A protein surface that mixes hydrophobic and charged side chains poses a chemical problem: a binder must cover the greasy parts without stranding a charge away from water. Here the surface belongs to a hexulose-6-phosphate isomerase from Spirochaetota, and the binder is a nanobody.

Target sequence: MSKLEKKIQKLLSQPNDIAYDELRYVLLGLGCVERNGGRGSHVVFVHSVTGERITVPVQKPVKRCYIVQVIKMFGLKEKYDEIAGRLS

Starting nanobody: QVQLVESGGGVVQPGRSLRLSCAASGSTDGIVIMGWYRQAPGKQRELVASIDIFLRTTNYADSVKGRFTISRDNSKNTMYLQMNSLKPEDTAVYYCYARVLEGETIEEAYVYDYWGQGTQVTVSS

Predicted complex (target, then binder):
């Protein structure tokens, strides 16, 4: 299982202790780029093809609401179930 | 570092088909997006089609939907663009594109964009 897949699996458990850098890593792996949020305490992630965006505070740990938002935005639950089905 | 090599371009009449190939080599484990862009003379480079590697979703420019199909051979790190019902407006240099997630640690991770040299597609009667 790749590093990205492991981090996505962790994200799907909807933890309350995920580090900002872990969430950032997942967002980069899903095709997003970082842009300044204009407030210094937040980073905007934009998917480079679809233009979808999420603004995330740079904090430790990242609040669970942002994890839920990423899961929904990218349909990660459905994609992970598809991947797990192939492994079984 | 990733190297991208395109092939399959050429000159064809309107209504014909072409299939472009892009072979990726080097540090390919970090590829997160692959796709095709094109640039016609005097125009800006535009997205044609892309694949998100993990999500396995495809994206197409409106001008090519229903005519072009992007696909990927996982075992060969090769991406294809099947171009059907070609029109003179499709005339352009087509570039293979990859976005690669690189870095030794999660904290130091970065994305890099890599481009092929381009292959000419010309559709004319």
């Amino acid at each position: 299982m790749s590093k990205l897949e492991k981090k996505i699996q962790k994200l799907l458990s909807q933890p309350n202790d995920i580090a900002y850098d872990e969430l950032r890593y997942v967002l980069l792996g899903l095709g997003c780029v970082e842009r300044n949020g204009g407030r210094g305490s937040h980073v905007v992630f934009v998917h480079s093809v679809t233009g979808e965006r999420i603004t995330v505070p740079v904090q430790k740990p990242v609040k669970r609401c942002y994890i839920v938002q990423v899961i929904k935005m990218f349909g990660l639950k459905e994609k992970y179930d598809e991947i797990a089905g192939r492994l079984s | 570092q990733v190297q991208l090599v395109e092939s399959g371009g050429g000159v064809v009449q309107p209504g014909r088909s072409l299939r472009l190939s892009c072979a990726a080599s080097g540090s390919t484990d970090g590829i997160v997006i692959m796709g095709w862009y094109r640039q016609a003379p005097g125009k800006q480079r535009e997205l044609v089609a892309s694949i998100d590697i993990f999500l396995r979703t495809t994206n197409y420019a409106d001008s090519v939907k229903g005519r072009f199909t992007i696909s990927r051979d996982n075992s060969k790190n090769t991406m294809y663009l099947q171009m059907n019902s070609l029109k003179p407006e499709d005339t352009a240099v087509y570039y293979c594109y990859a976005r690669v997630l690189e870095g030794e640690t999660i904290e130091e991770a970065y994305v890099y964009d890599y481009w092929g040299q381009g292959t000419q597609v010309t559709v004319s009667s």

All structures and binding outcomes are computed, not measured. Numbering is sequential along each chain, and residues belong to the binder unless assigned to the target. Each mutant is built on the current lead, initially the starting design.

Benchmarked against the start, R56W+N59Y ranks about equally for predicted binding. In CDR2, tryptophan removes a positive charge near target R86 but makes little contact, while tyrosine rests on target V49 as asparagine did. Neither mutation is kept.

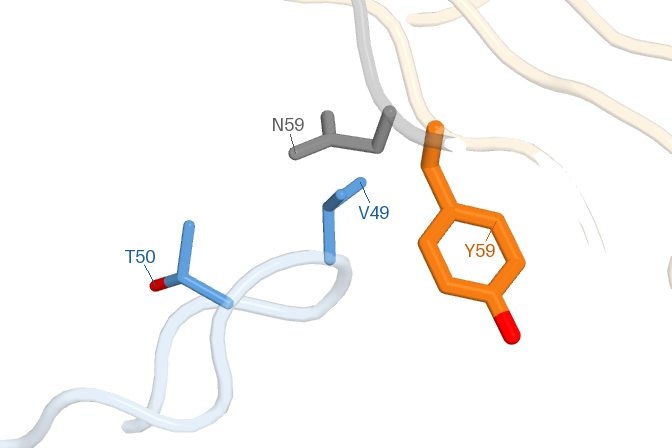
N59Y beside target V49 and T50, with the old side chain gray, the new one orange and target residues blue. In every panel, a dashed line is a polar contact in that particular model; the description keeps to bonds found in a majority of the models.

According to the model, I33V+T57A likely enhances binding. The smaller valine in CDR1 keeps target G31 and adds V49, while alanine in CDR2 brushes target V49 and T50, where threonine had no steady contact. Either could contribute, and both enter the current lead.

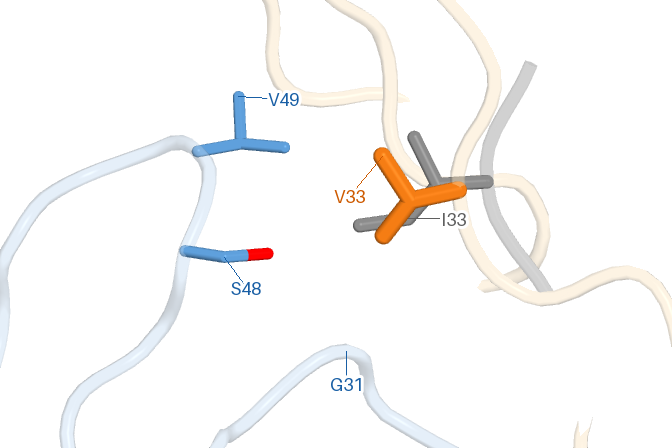
I33V beside target G31, S48 and V49.

Predicted affinity after V32T+I106V is essentially unchanged. Threonine sits against target G29 as valine did. In CDR3, the shorter V106 retains target D21 and Y25 but gives up K3, K7 and E22, suggesting that isoleucine's extra reach matters little. The current lead stands.

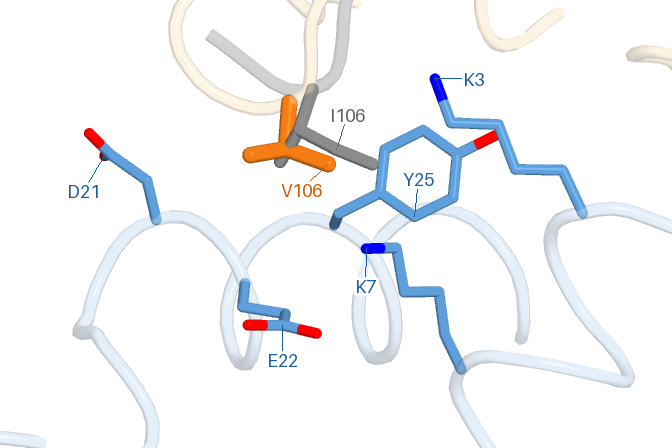
I106V among target K3, K7, D21, E22 and Y25.

F54Y+V111N probably tightens binding, by prediction, and becomes the current lead. Tyrosine stays on the hydrophobic patch of target I8, L30 and I83, exchanging Y80 for L4 and K79. N111 only grazes target L28, where valine packed. Elsewhere, R99 gains a hydrogen bond to the target G31 backbone and D52 loses one to target H47.

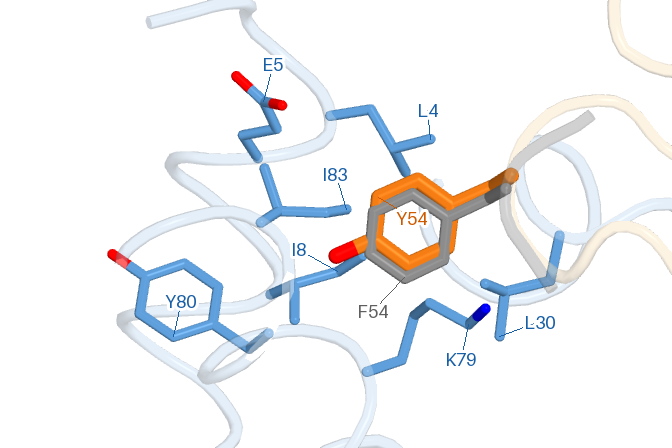
F54Y among target L4, I8, L30, K79, Y80 and I83.

Against the current lead, V32L+S50L+I106V+E107D ranks far lower for predicted binding. L32 still meets target G29, L50 presses on target V49, and V106 keeps its partners. D107 loses its packing against target D21 while remaining near that like charge. This or the bulkier leucines could be costly, but the contacts identify no clear cause.

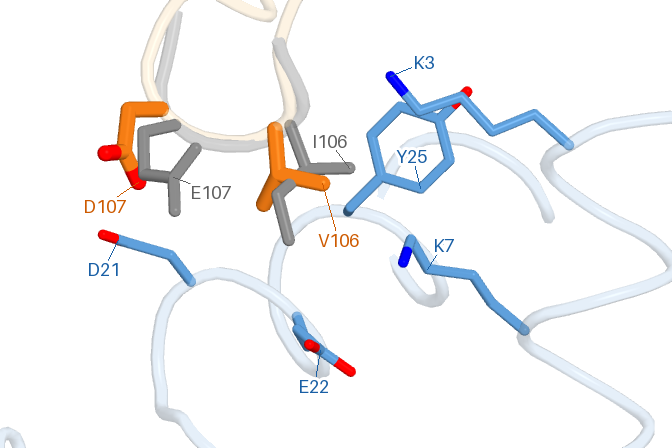
I106V and E107D near target K3, K7, D21, E22 and Y25.

The model suggests that Y54W+L55W+N59D+L101I greatly diminishes binding. Both tryptophans find hydrophobic partners, but position 55 loses its backbone hydrogen bond to target K79. D59 largely withdraws from target V49, while I101 keeps target Y25 and L28. Two adjacent large rings may displace CDR2.

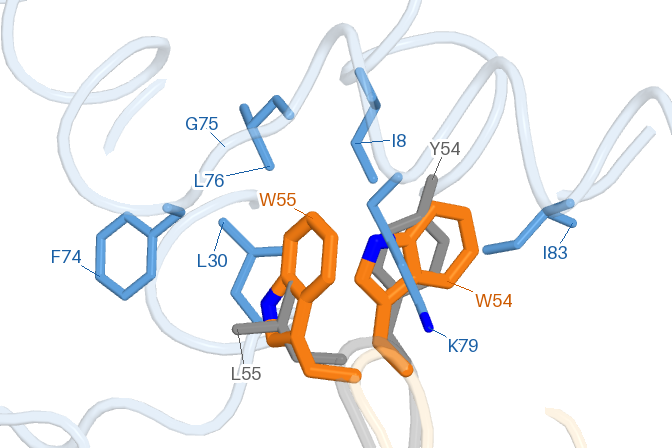
Y54W and L55W among target I8, L30, F74, L76, K79 and I83.

Computed affinity after V33I+Y54F stays about the same, and the current lead is retained. Position 33 keeps its partners, while phenylalanine loses only target L4. The tyrosine hydroxyl appears dispensable.

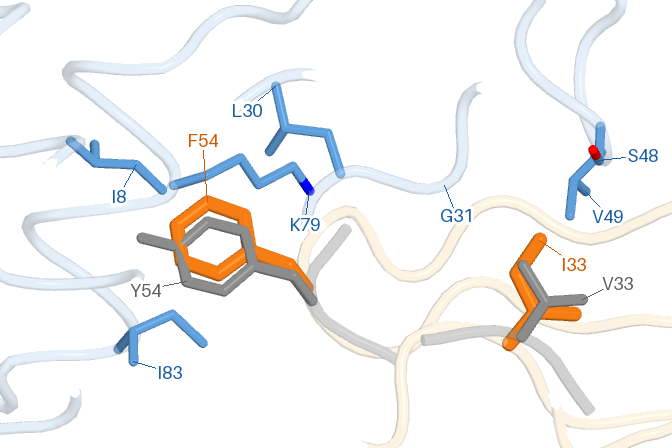
Y54F and V33I with target I8, L30, G31, V49, K79 and I83.

Y54F+R56G is expected to leave binding about as tight. Phenylalanine covers the same patch, and the backbone hydrogen bond to target K79 shifts from L55 to F54. Neither arginine nor glycine at 56 makes steady contact, which may explain the tolerance. The mutant is set aside.

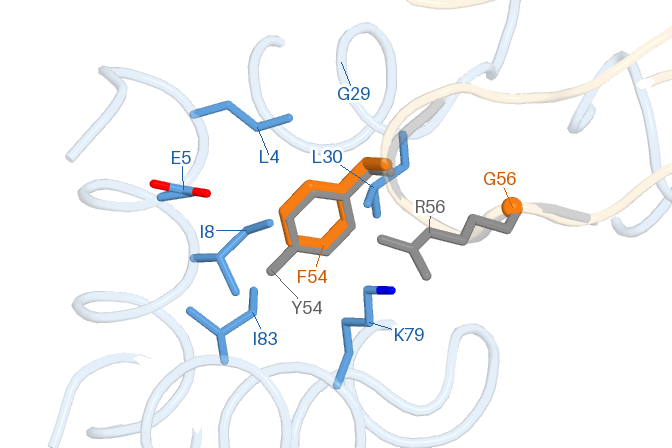
Y54F and R56G with target L4, I8, L30, K79 and I83.

Compared with the current lead, D52N+A57S+N59V+L101W ranks far lower for predicted binding. The original residues touch target H47, V49, T50, Y25 and L28, but the mutant cannot be placed reliably on the target, so its contacts offer no explanation.

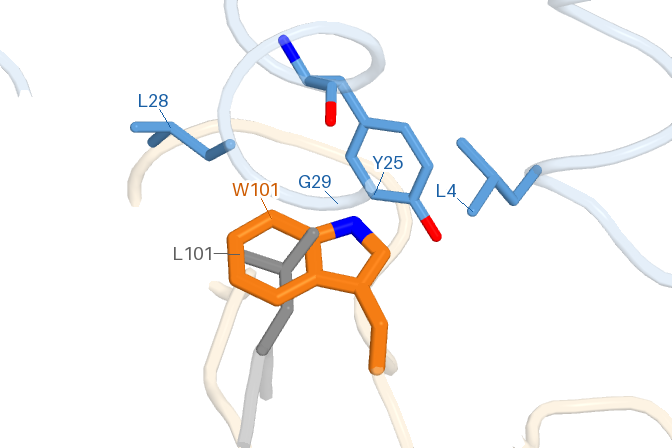
L101W with target L4, Y25, L28 and G29.

In the model, Y54R+N59F likely weakens binding. Of tyrosine's partners, arginine retains only target L4, while F59 stays on target V49. R99 also loses its bond to target G31. A flexible, charged side chain is plausibly a poor replacement for a ring on this hydrophobic patch.

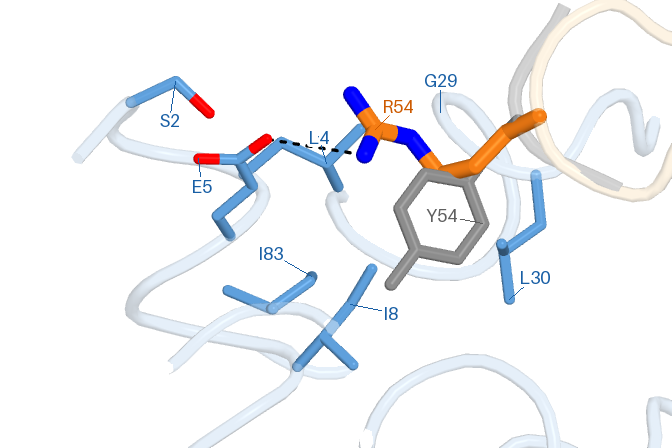
Y54R near target L4, E5, I8, L30 and I83.

Predicted affinity after V32T+D52A+Y54F+I106V improves, and all four mutations join the current lead. Positions 32, 54 and 106 keep their partners. Alanine lies against target V49 where aspartate met H47, and L55 now reaches that histidine. The other three mutations have appeared in neutral mutants, so removing a partly buried charge at 52 is an attractive explanation, though it is never tested alone.

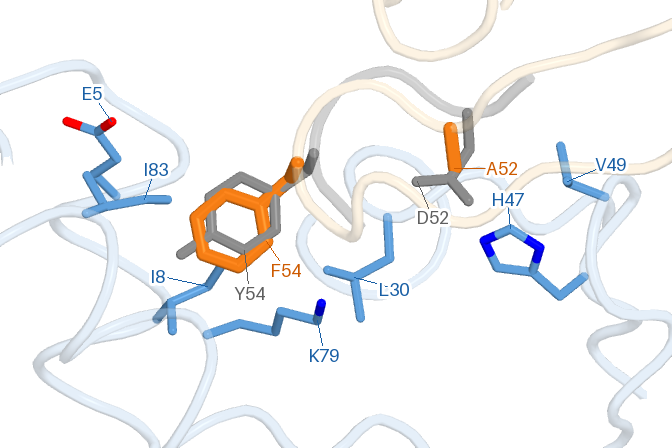
Y54F and D52A with target I8, L30, H47, V49, K79 and I83.

V33T+R56P probably loosens binding in the model. The polar threonine only skims target V49, which valine covered. Proline gains contact with target K79, but A52 leaves target V49 and F54 leaves target I8 and L30, perhaps because proline constrains the loop.

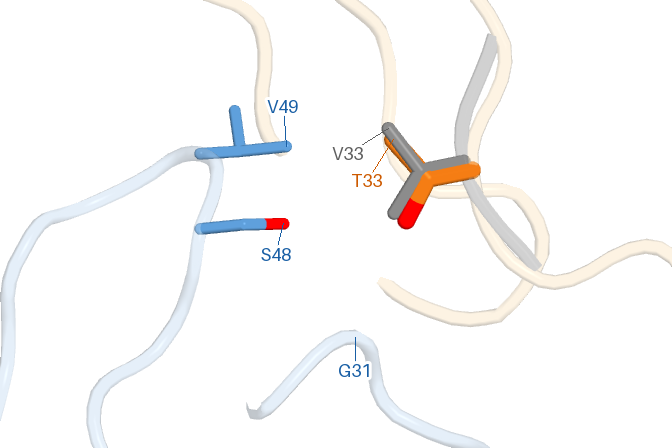
V33T beside target G31, S48 and V49.

Set against the current lead, T32L+N111W ranks far lower for predicted binding. Leucine remains on target G29, and tryptophan settles on target V33, which asparagine only grazed. However, R99 loses its hydrogen bonds to target G31 and S48. The added bulk may disturb polar contacts that depend on precise geometry.

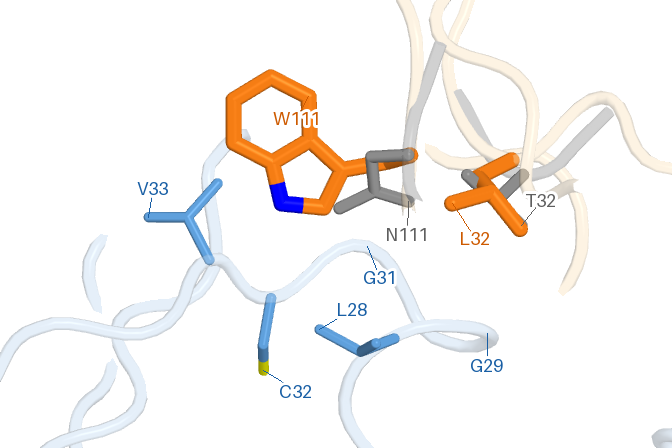
T32L and N111W near target L28, G29, G31, C32 and V33.

The model indicates that R56K+E107D likely has little effect on binding. Both mutations conserve charge: position 56 still lacks a steady partner, and 107 still lies against the like-charged target D21. Neither is carried forward.

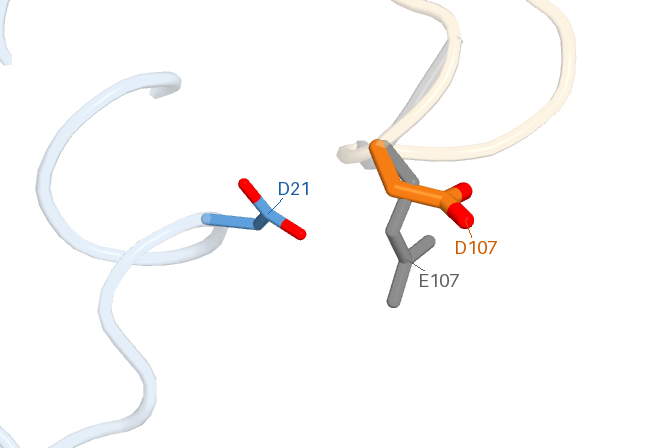
E107D beside target D21.

Expected affinity after D29S+A57T is about unchanged. Position 29 in CDR1 has no lasting contact either way. Threonine rests more fully on target T50 than alanine did, while F54 loses target K79, possibly an even trade. The current lead stays.

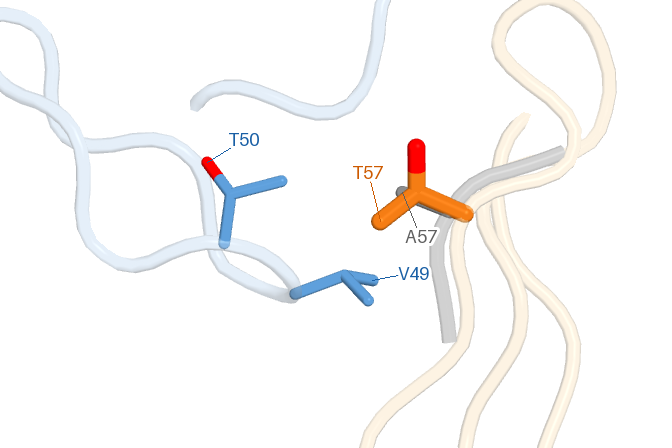
A57T beside target V49 and T50.

L55Y+V106K is predicted to leave the nanobody binding far less tightly. Tyrosine gains a hydrogen bond to target E52 but loses target L30. Lysine stays by the acidic target D21 and E22 yet loses K7 and Y25. New polar opportunities apparently fail to repay the lost packing.

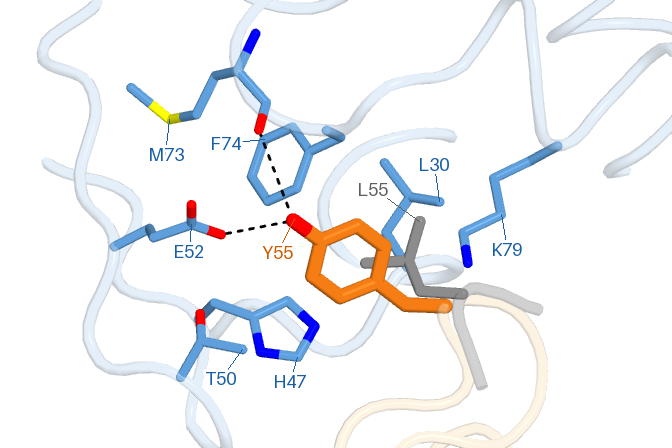
L55Y among target L30, H47, T50, E52, F74 and K79.

Benchmarked against the current lead, A52V+L55Y+N59T+T105S ranks far lower for predicted binding. Y55 and T59 add hydrogen bonds to the target backbone at F74 and V49, respectively. V52 stays on target V49, and S105 drops a faint contact with target K3. Meanwhile V33, F54 and R99 lose target V49, L4 and G31, respectively, suggesting that larger CDR2 residues unsettle the wider interface.

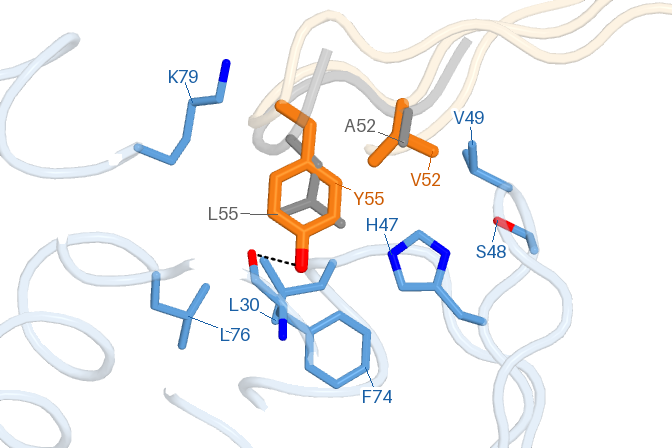
L55Y and A52V among target L30, H47, V49, F74, L76 and K79.

The best design overall is therefore V32T+I33V+D52A+T57A+I106V+V111N, with position 54 restored to phenylalanine. It ranks far above the start for predicted binding, and its interface is modelled with confidence.

Final nanobody: QVQLVESGGGVVQPGRSLRLSCAASGSTDGITVMGWYRQAPGKQRELVASIAIFLRATNYADSVKGRFTISRDNSKNTMYLQMNSLKPEDTAVYYCYARVLEGETVEEAYNYDYWGQGTQVTVSS

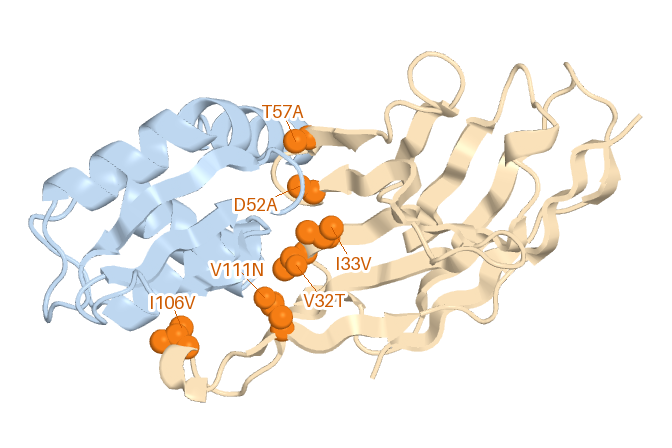
The final complex, with the target pale blue, the binder pale orange and side chains that differ from the start as orange spheres.

The predictions favor a hydrophobic CDR2 of moderate size: phenylalanine or tyrosine at 54 over target I8, L30 and I83, and leucine at 55 against target L30, H47 and F74, with a backbone hydrogen bond to target K79. Around target V49, the preferred design has small nonpolar residues, V33 and A52, alongside N59. A compact valine or threonine at 32 suits target G29. In CDR3, R99 bonds to target G31 and S48, while L101, A109 and valine or isoleucine at 106 cover target Y25.

The changes to avoid, each inferred from combined mutations, are positive charge at 54 or 106, large rings at 55, extra bulk at 32 or 111, and threonine at 33 together with proline at 56. In these models, a new contact is seldom worth disturbing the established ones.